Scientist: How does a small helical protein grip a surface where exposed aromatic rings sit beside charged and polar side chains? That is the problem posed by this site on a chalcone isomerase domain-containing protein from Vibrio. The binder is a 71-residue minibinder.

The target sequence is: MVGQATLSWFWLDIYASQLRTPDGHYQQDSDVTPHPVALEIRYLRDISREQLLEATQDQWHKLGYDASRSEAWLDALTRMMPNVKAGERLVYVSDGVTGQMYYFTQQGKQRLLGTVADEAMNDAFLSIWLSPKTEYPKLRNQLIGMNR

The starting binder is: SKEAALKRGRKIQKDFRKARNPKKAVKKYLKKMKKLVKEYAKVDPEANPVLAQLAIQDAEKQMKEFAKKNQ

Structure prediction before any mutation:
């Protein structure tokens, strides 16, 4: 495990997150995924799939991604995002180029939701948490092991 | 400030919990919480529409649960 952090806003805790790499370190170059990573999100509230998609779109917009490209990426996510309940997890596992999205029930049953085969989409999705430009710099610092 | 906004939120919840008829009070105090959340979202750079929705949904859920338990 590289690091862990809770996303909070106002009085709410939204989710607890963990970043993992093969050797337990994260080192970013010009690429947010210079090596394999796994990002686990454990939700602390019920969140609808529509809210997950809207949040993703908002984050890509704030990161400056082109609207036509990010719309195509949202279409791909629409086919894989579920509603989540408190206690459930989404785990994104990337080899540095592509990624796989897993869903875990509260009981820990695993289901593969889909694959992100496009490198640009893989980088853009992980950039929400790992980009130096992330909306949540404190969350990023804790995830990458800088504010232990 | 965030601390001032949080203090306002706690006061709204405290006043709601003192209401004689909680079921009738939900609408009034939820409206106050919605206003607070929208005001805070305008000044917090980490705000977004989904986070504001989740905060309002949380407040509504808590108030409705309180009203069920205390009818």
């Amino acid at each position: 495990m590289v690091g862990q952090a809770t996303l909070s806003w106002f009085w709410l805790d939204i989710y607890a997150s963990q970043l993992r790499t093969p050797d337990g370190h994260y080192q970013q170059d010009s690429d947010v995924t210079p090596h394999p990573v796994a990002l686990e999100i454990r939700y602390l509230r019920d969140i609808s799939r529509e809210q997950l998609l809207e949040a993703t779109q908002d984050q890509w917009h704030k990161l400056g991604y082109d609207a036509s490209r990010s719309e195509a990426w949202l279409d791909a996510l629409t086919r894989m995002m579920p509603n989540v309940k408190a206690g459930e997890r989404l785990v994104y596992v990337s080899d540095g180029v592509t990624g796989q999205m897993y869903y875990f029930t509260q009981q820990g049953k695993q289901r593969l939701l889909g694959t992100v085969a496009d490198e640009a989409m893989n980088d853009a999705f992980l950039s929400i948490w790992l980009s130096p430009k992330t909306e949540y710099p404190k969350l990023r610092n804790q995830l990458i092991g800088m504010n232990r | 400030s965030k601390e001032a906004a949080l203090k306002r939120g706690r006061k709204i919840q405290k006043d709601f919990r003192k209401a004689r008829n909680p079921k009738k009070a939900v609408k009034k105090y939820l409206k106050k919480m919605k206003k607070l959340v929208k005001e805070y979202a305008k000044v917090d750079p980490e705000a977004n529409p989904v986070l504001a929705q989740l905060a309002i949904q949380d407040a509504e859920k808590q108030m409705k649960e309180f009203a069920k338990k205390n009818q």

Colleague: The site includes the target's W9, L12 and I14 on strands, F10, W11, R45, E135 and Y136 in loops, and Q51, E54, A55, D58 and K62 in helices. Every structure and outcome here is a computed prediction, with no affinity measured. Each step makes substitutions in the template, meaning the best binder so far, and is compared with it.

Scientist: The binder's M33, in helix 2, rests against the target's W11. Is M33F worth pursuing for binding?

Colleague: No, it is predicted to bind far worse. No reliable bound arrangement emerges, so there are no new contacts to read. A rigid ring may not fit where flexible methionine does.

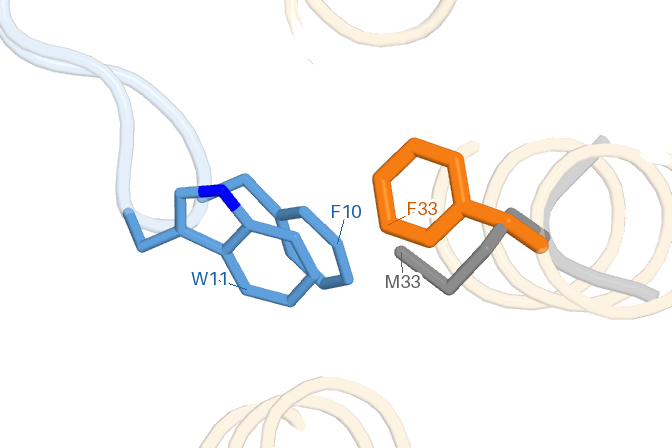
M33F near the target's F10 and W11, with the old side chain gray, the new one orange and target residues blue. These views use one predicted model apiece and draw its polar contacts as dashes; only those that persist from model to model count as bonds in the text.

Scientist: A5 in helix 1 touches the target's F10, and D44 in a loop hydrogen-bonds to the target's W9. With A5Y and D44S, would the complex be more or less stable?

Colleague: More stable, by prediction, so both enter the template. Y5 lies against F10, and S44 keeps the hydrogen bond while also packing against W9. The backbones of the binder's E46 and A47 gain hydrogen bonds to the target's W9 and E135 respectively, though A47 stops packing against W9. A larger aromatic surface or a resettled loop could be responsible.

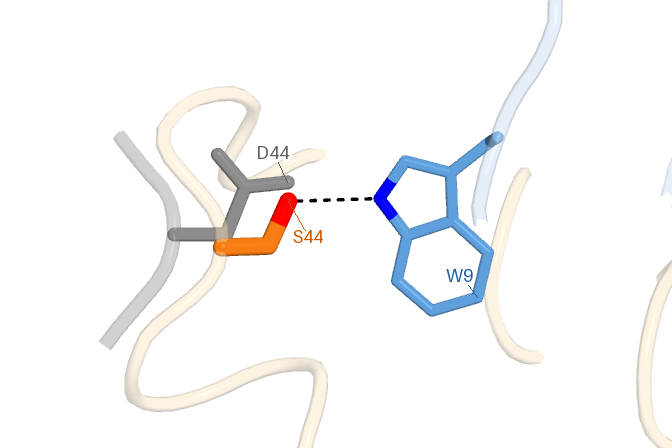
D44S beside the target's W9.

Scientist: G9, in the binder's helix 1, has no lasting contact with the target. How would you tag G9K: better, worse or tie?

Colleague: Worse, by a large predicted margin, with no dependable placement on the target. Perhaps lysine needs room that the binder's fold doesn't offer there.

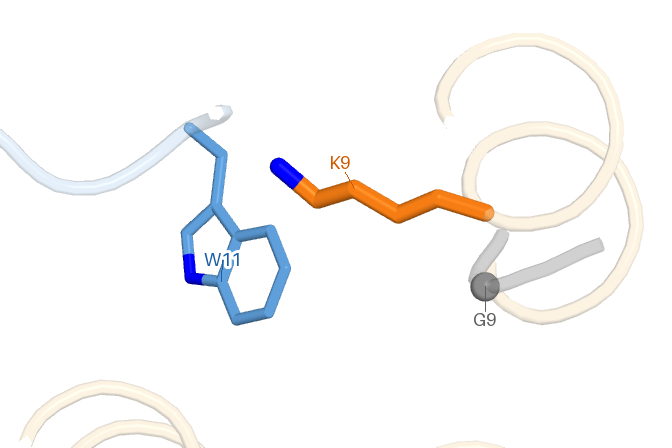
G9K with the target's W11.

Scientist: A52 in helix 3 touches the target's W9. Is A52V worth pursuing?

Colleague: Yes, it is predicted to bind better, and it joins the template. V52 only grazes W9, while the binder's A47 returns to that ring and the loop's recently gained backbone hydrogen bonds disappear. The benefit may be indirect, through how the helix and loop sit.

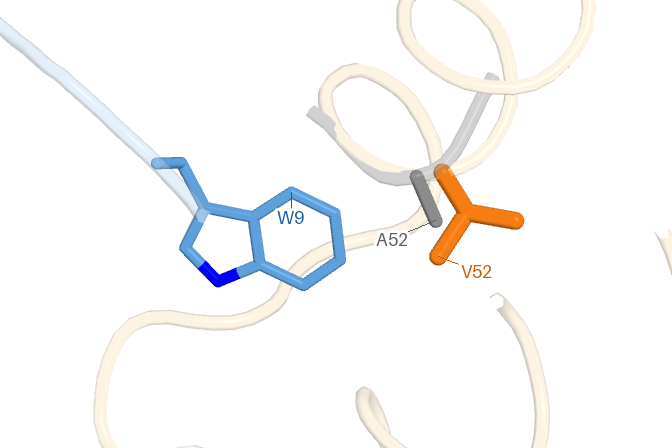
A52V beside the target's W9.

Scientist: V37 in helix 2 lies against the target's W9 and W11. What would V37A do to the stability of the complex?

Colleague: The modelled complex is much less stable. A37 reaches W11 but no longer W9, which suggests that valine's branches fill space between the tryptophans.

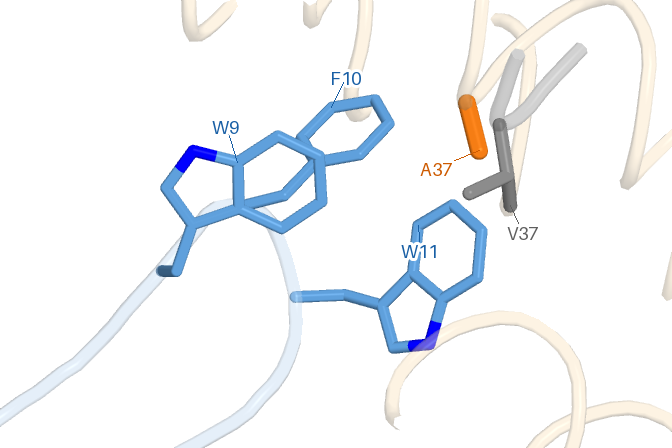
V37A among the target's W9, F10 and W11.

Scientist: Now G9K comes with V26F, in helix 2. Neither original residue has a steady hold on the target. Better, worse or tie?

Colleague: Far worse in the prediction. Neither new residue engages the target, and the binder's M33 loses its contact with the target's W11. Disturbed packing within the binder is plausible, and G9K alone has already fared badly, so V26F can't be judged separately.

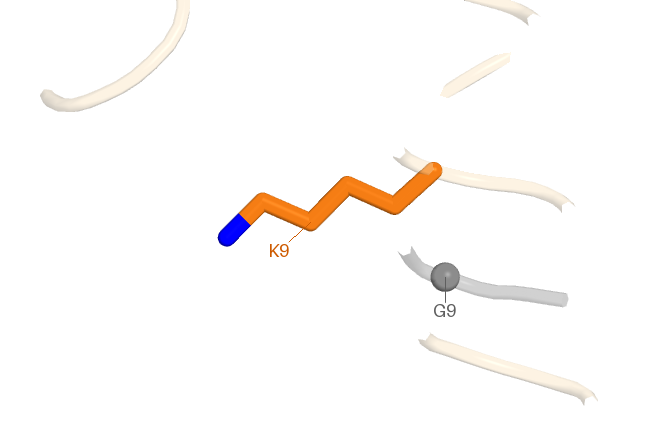
G9K, with no target residue near enough to draw.

Scientist: The binder's loop residue A47 sits against the target's W9. Is A47E worth taking further?

Colleague: No, its predicted binding is far worse. E47 packs against W9 and hydrogen-bonds to it, but brings a negative charge close to the target's E135, and the binder's S44 loses its packing on W9. Repulsion probably outweighs the new bond.

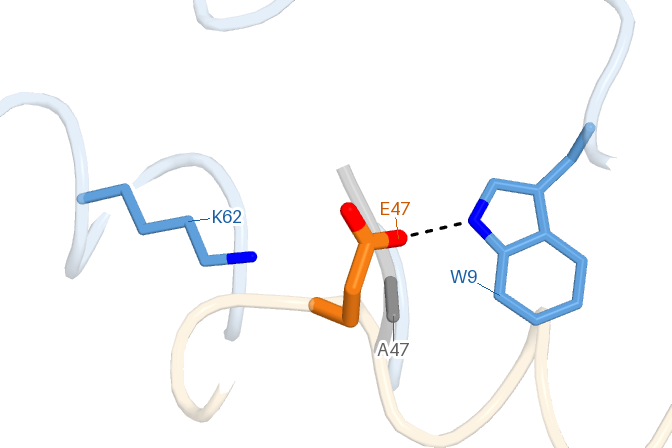
A47E with the target's W9 and K62.

Scientist: A19, in a binder loop, makes no regular contact with the target. Would A19T leave the complex more or less stable?

Colleague: About equally stable, as computed, so the template stays as it is. T19 also stays clear of the target, which probably explains the indifference.

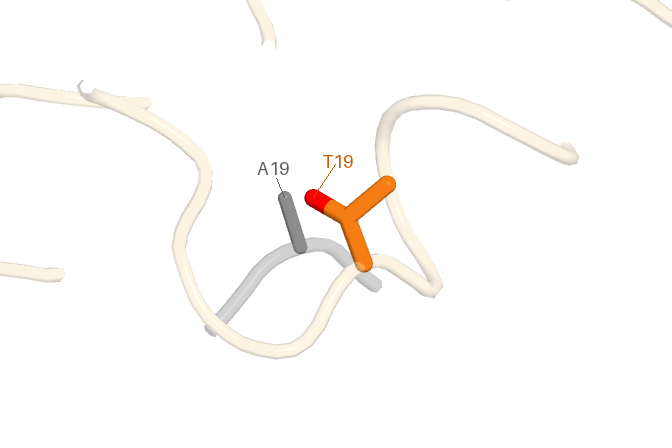
A19T, with no target residue within drawing range.

Scientist: Y40 in helix 2 lies against the target's W9 and F10. Which tag does Y40F get?

Colleague: A predicted tie, and the template keeps tyrosine. F40 touches the same rings, so the hydroxyl appears to add little.

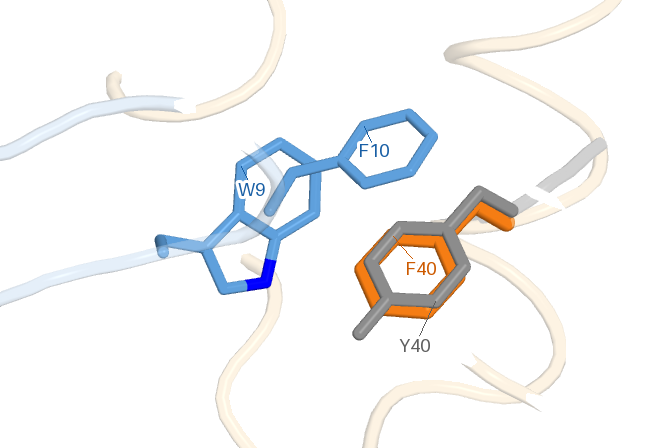
Y40F beside the target's W9 and F10.

Scientist: A41 in helix 2 touches the target's W9. The binder's D58, in helix 3, hydrogen-bonds to the target's W11, touches L12 and forms a salt bridge with R45. Is A41E with D58F worth pursuing?

Colleague: No, the pair is expected to bind far worse, and no trustworthy complex emerges. Glutamate puts charge and bulk against a ring, while phenylalanine can supply neither of aspartate's polar interactions. Either could be enough.

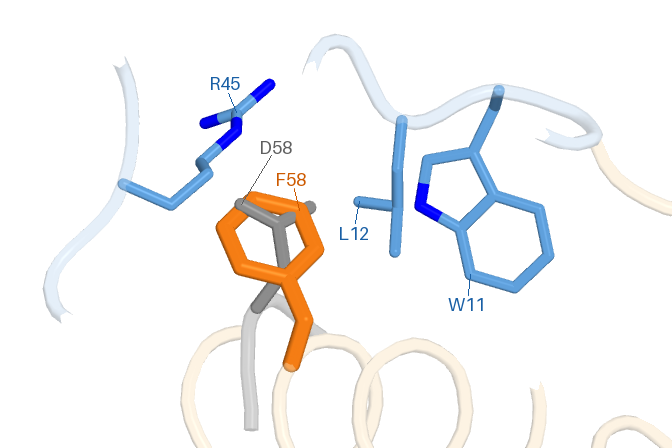
D58F with the target's W11, L12 and R45.

Scientist: In helix 2, L36 touches the target's F10, and Y40 covers both W9 and F10. Would L36A with Y40N make the complex more or less stable?

Colleague: Much less stable in the prediction, which finds no convincing way to seat the binder. Both substitutions remove nonpolar surface around F10, a likely cause, though their shares are unknown.

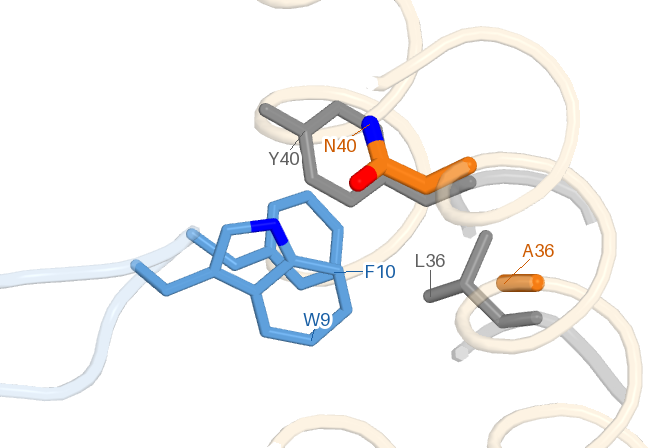
Y40N and L36A near the target's W9 and F10.

Scientist: L6 in helix 1 meets the target's F10 and W11. Pair L6M with Y40E, at that same position over W9 and F10. Better, worse or tie?

Colleague: Predicted to be far worse. Both new residues keep their predecessors' partners, but the binder's K2 loses its packing against F10, and S44 its packing against W9. Swapping a ring for a charge among aromatics looks costly, although methionine may contribute.

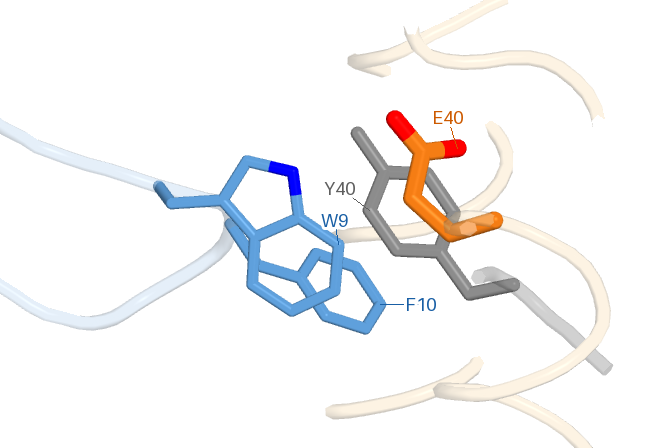
Y40E beside the target's W9 and F10.

Scientist: In the binder's helix 3, L51 touches the target's W9 and I14, and A55 touches W11. Is L51F with A55Y worth pursuing?

Colleague: No, modelled binding is far worse. F51 adds the target's L7 and Y136 to its partners, Y55 trades W11 for F10 and L12, and the binder's V52 settles against W9. However, the binder's K2 loses F10, and M33 and V37 lose W11. The larger rings may prop the other helices away.

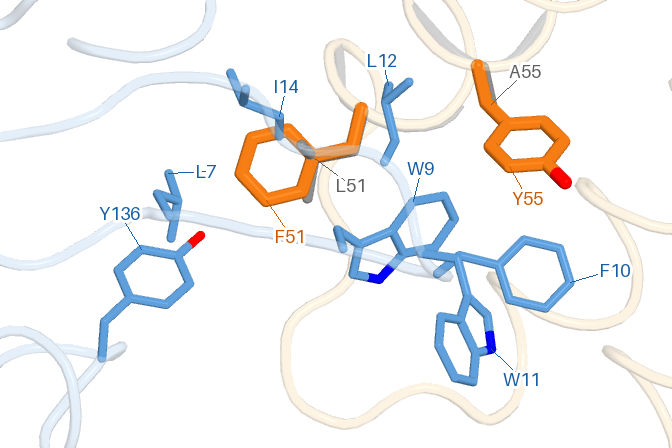
L51F and A55Y among the target's L7, W9, F10, W11, L12, I14 and Y136.

Scientist: The binder's loop residue E46 rests on the target's Y136, and Q53 in helix 3 hydrogen-bonds to the target's Q51. Is the complex more or less stable with E46D and Q53F?

Colleague: Less stable, by prediction. D46 touches the target's E135 as well as Y136. F53 leans on Q51 without the hydrogen bond, and the binder's L54 loses the target's I14 and I47. Those losses could explain it, but neither substitution is isolated.

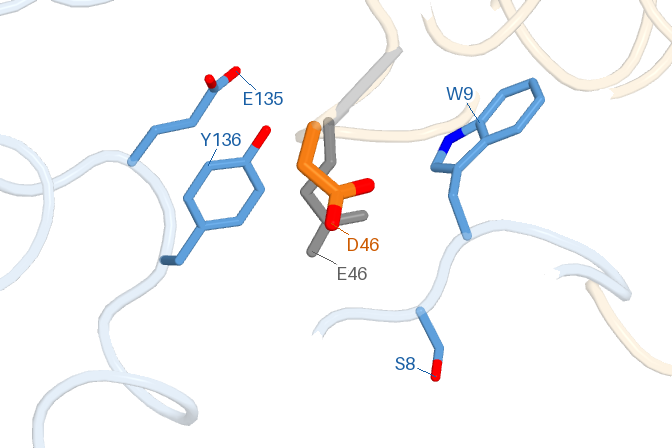
E46D with the target's S8, W9, E135 and Y136.

Scientist: The binder's V50, in helix 3, lies against the target's Q51, E54 and A55, while the binder's own A55 touches W11. How do you tag V50N with A55I?

Colleague: Far worse, as computed. N50 only brushes the target's helix, while I55 contacts its W9, F10, W11 and L12. New interactions appear, including a salt bridge from the binder's K61 to the target's D46. But the binder's E46 loses Y136, L51 loses I14, and Q53 loses its bond to the target's Q51. Helix 3 may be shifting out of its seat.

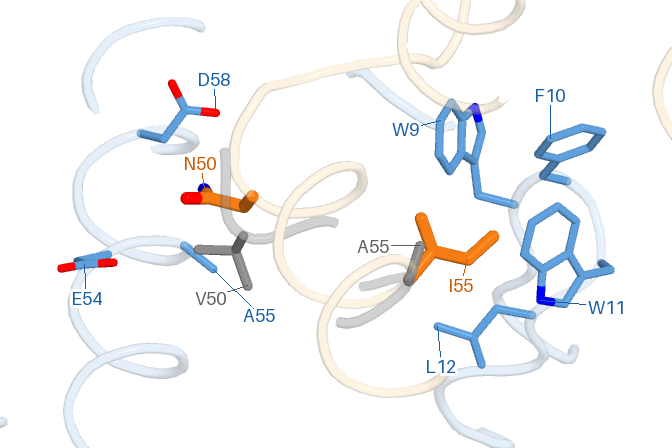
A55I and V50N with the target's W9, F10, W11, L12, E54, A55 and D58.

Scientist: Take the binder's V50 again, along with its L54, which touches the target's I14 and I47. Is V50I with L54M worth pursuing?

Colleague: No, predicted binding is far worse. M54 keeps leucine's partners, and I50 keeps the target's E54 and A55 but loses Q51. The binder's Q53 also loses its hydrogen bond to that glutamine. Both substitutions preserve nonpolar character, so exact shape seems to matter here.

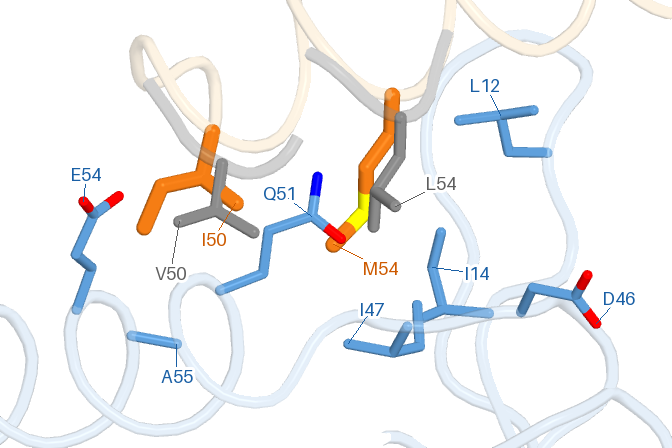
L54M and V50I with the target's L12, I14, D46, I47, Q51, E54 and A55.

Scientist: K2 in helix 1 touches the target's F10, and the loop's A47 touches the target's W9. How stable is the complex with K2I and A47I?

Colleague: About equally stable in the model, so neither is kept. I2 still touches F10. The binder's I47 leaves W9 and makes backbone hydrogen bonds to the target's K62 and E135. The binder's E46 and V52 now meet W9, and its Q53 bonds to the target's E54. The loop seems able to accommodate bulk, which supports charge as the trouble with A47E.

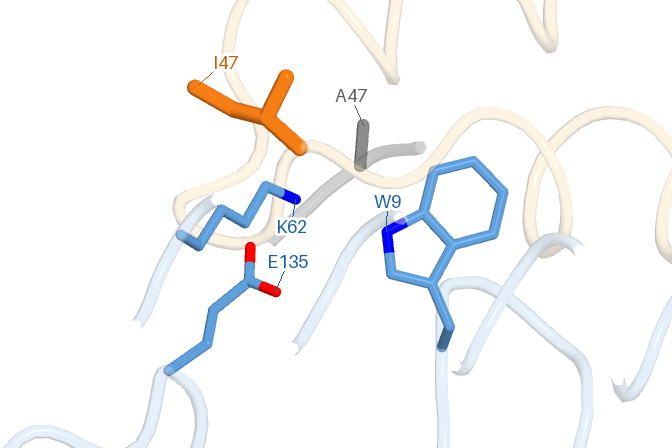
A47I with the target's W9, K62 and E135.

Scientist: A19T returns, at a position away from the target, together with N48S. The binder's loop residue N48 only skims the target's D58, K62 and Y136. Better, worse or tie?

Colleague: Better, by prediction, and both enter the template. T19 still has no steady contact, and S48 just brushes D58 and K62. Since A19T alone ties, N48S is the likelier contributor, though the contacts don't explain the gain.

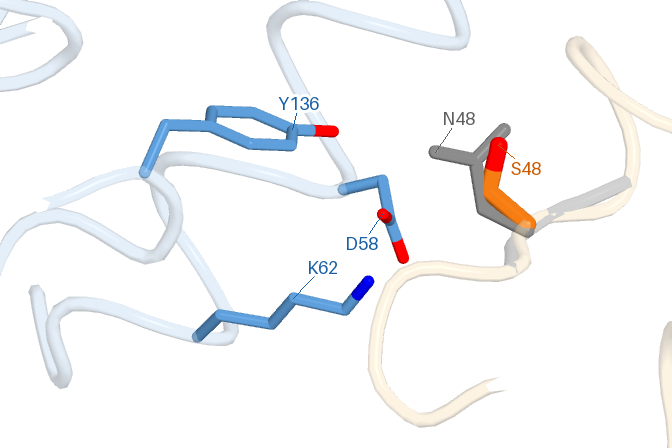
N48S near the target's D58, K62 and Y136.

Scientist: Is K2R with S48D worth pursuing? The binder's K2 rests on the target's F10, and S48 lightly touches the target's D58 and K62.

Colleague: No, it is expected to bind far worse. R2 hydrogen-bonds to the backbone of F10, but D48 sits near the like charge of the target's D58. The binder's L54 loses the target's I14, and Q57 loses its hydrogen bond to the target's Q51. Repulsion is a plausible cause, although K2R may share the blame.

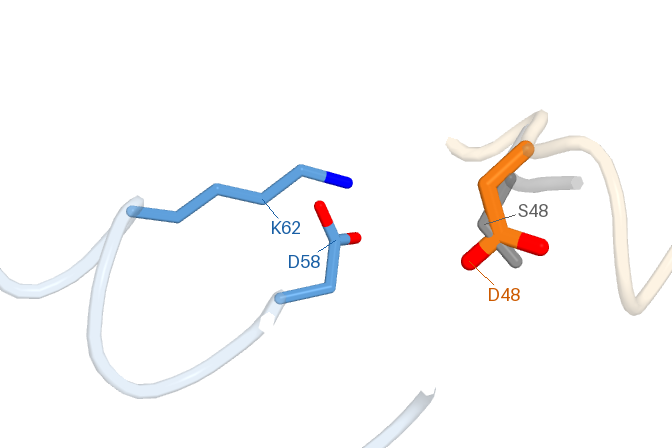
S48D near the target's D58 and K62.

Scientist: Which design comes out best overall?

Colleague: The template carrying A5Y, A19T, D44S, N48S and A52V. It is predicted to bind far better than the start, with a confidently modelled interface.

Its sequence is: SKEAYLKRGRKIQKDFRKTRNPKKAVKKYLKKMKKLVKEYAKVSPEASPVLVQLAIQDAEKQMKEFAKKNQ

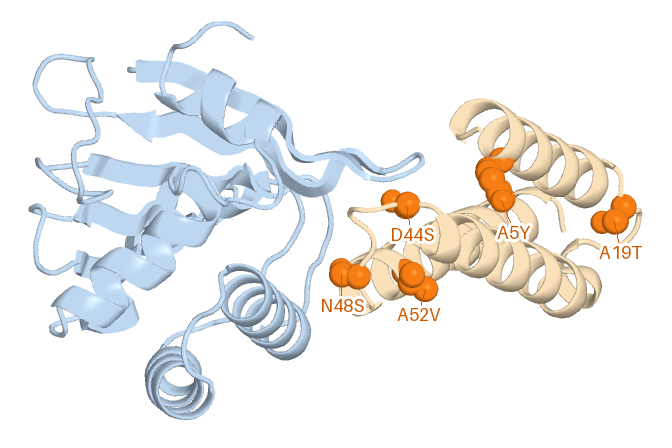
The whole final complex, with the target pale blue, the binder pale orange and the side chains that differ from the start as orange spheres.

Scientist: So what does this target want from a binder?

Colleague: The predictions favor a close nonpolar fit around the target's W9, F10 and W11. The binder supplies it with Y5, L6, flexible M33, L36, branched V37 and an aromatic ring at 40, either tyrosine or phenylalanine. Its A41 and A55 are best left small, though that evidence comes from paired substitutions.

Along helix 3, the favored design keeps V50, L51 and L54 for packing and valine at 52. Its Q53 and Q57 hydrogen-bond to the target's Q51, and its D58 pairs with the target's W11 and R45. In the binder's loop, the predictions lean toward small, neutral serines at 44 and 48.

They disfavor acidic residues at binder positions 47 and 48, near the target's E135 and D58, as well as lysine at binder position 9 and loss of the ring at 40. Extra bulk at snug positions also tends to fare poorly in the models, even when it adds contacts.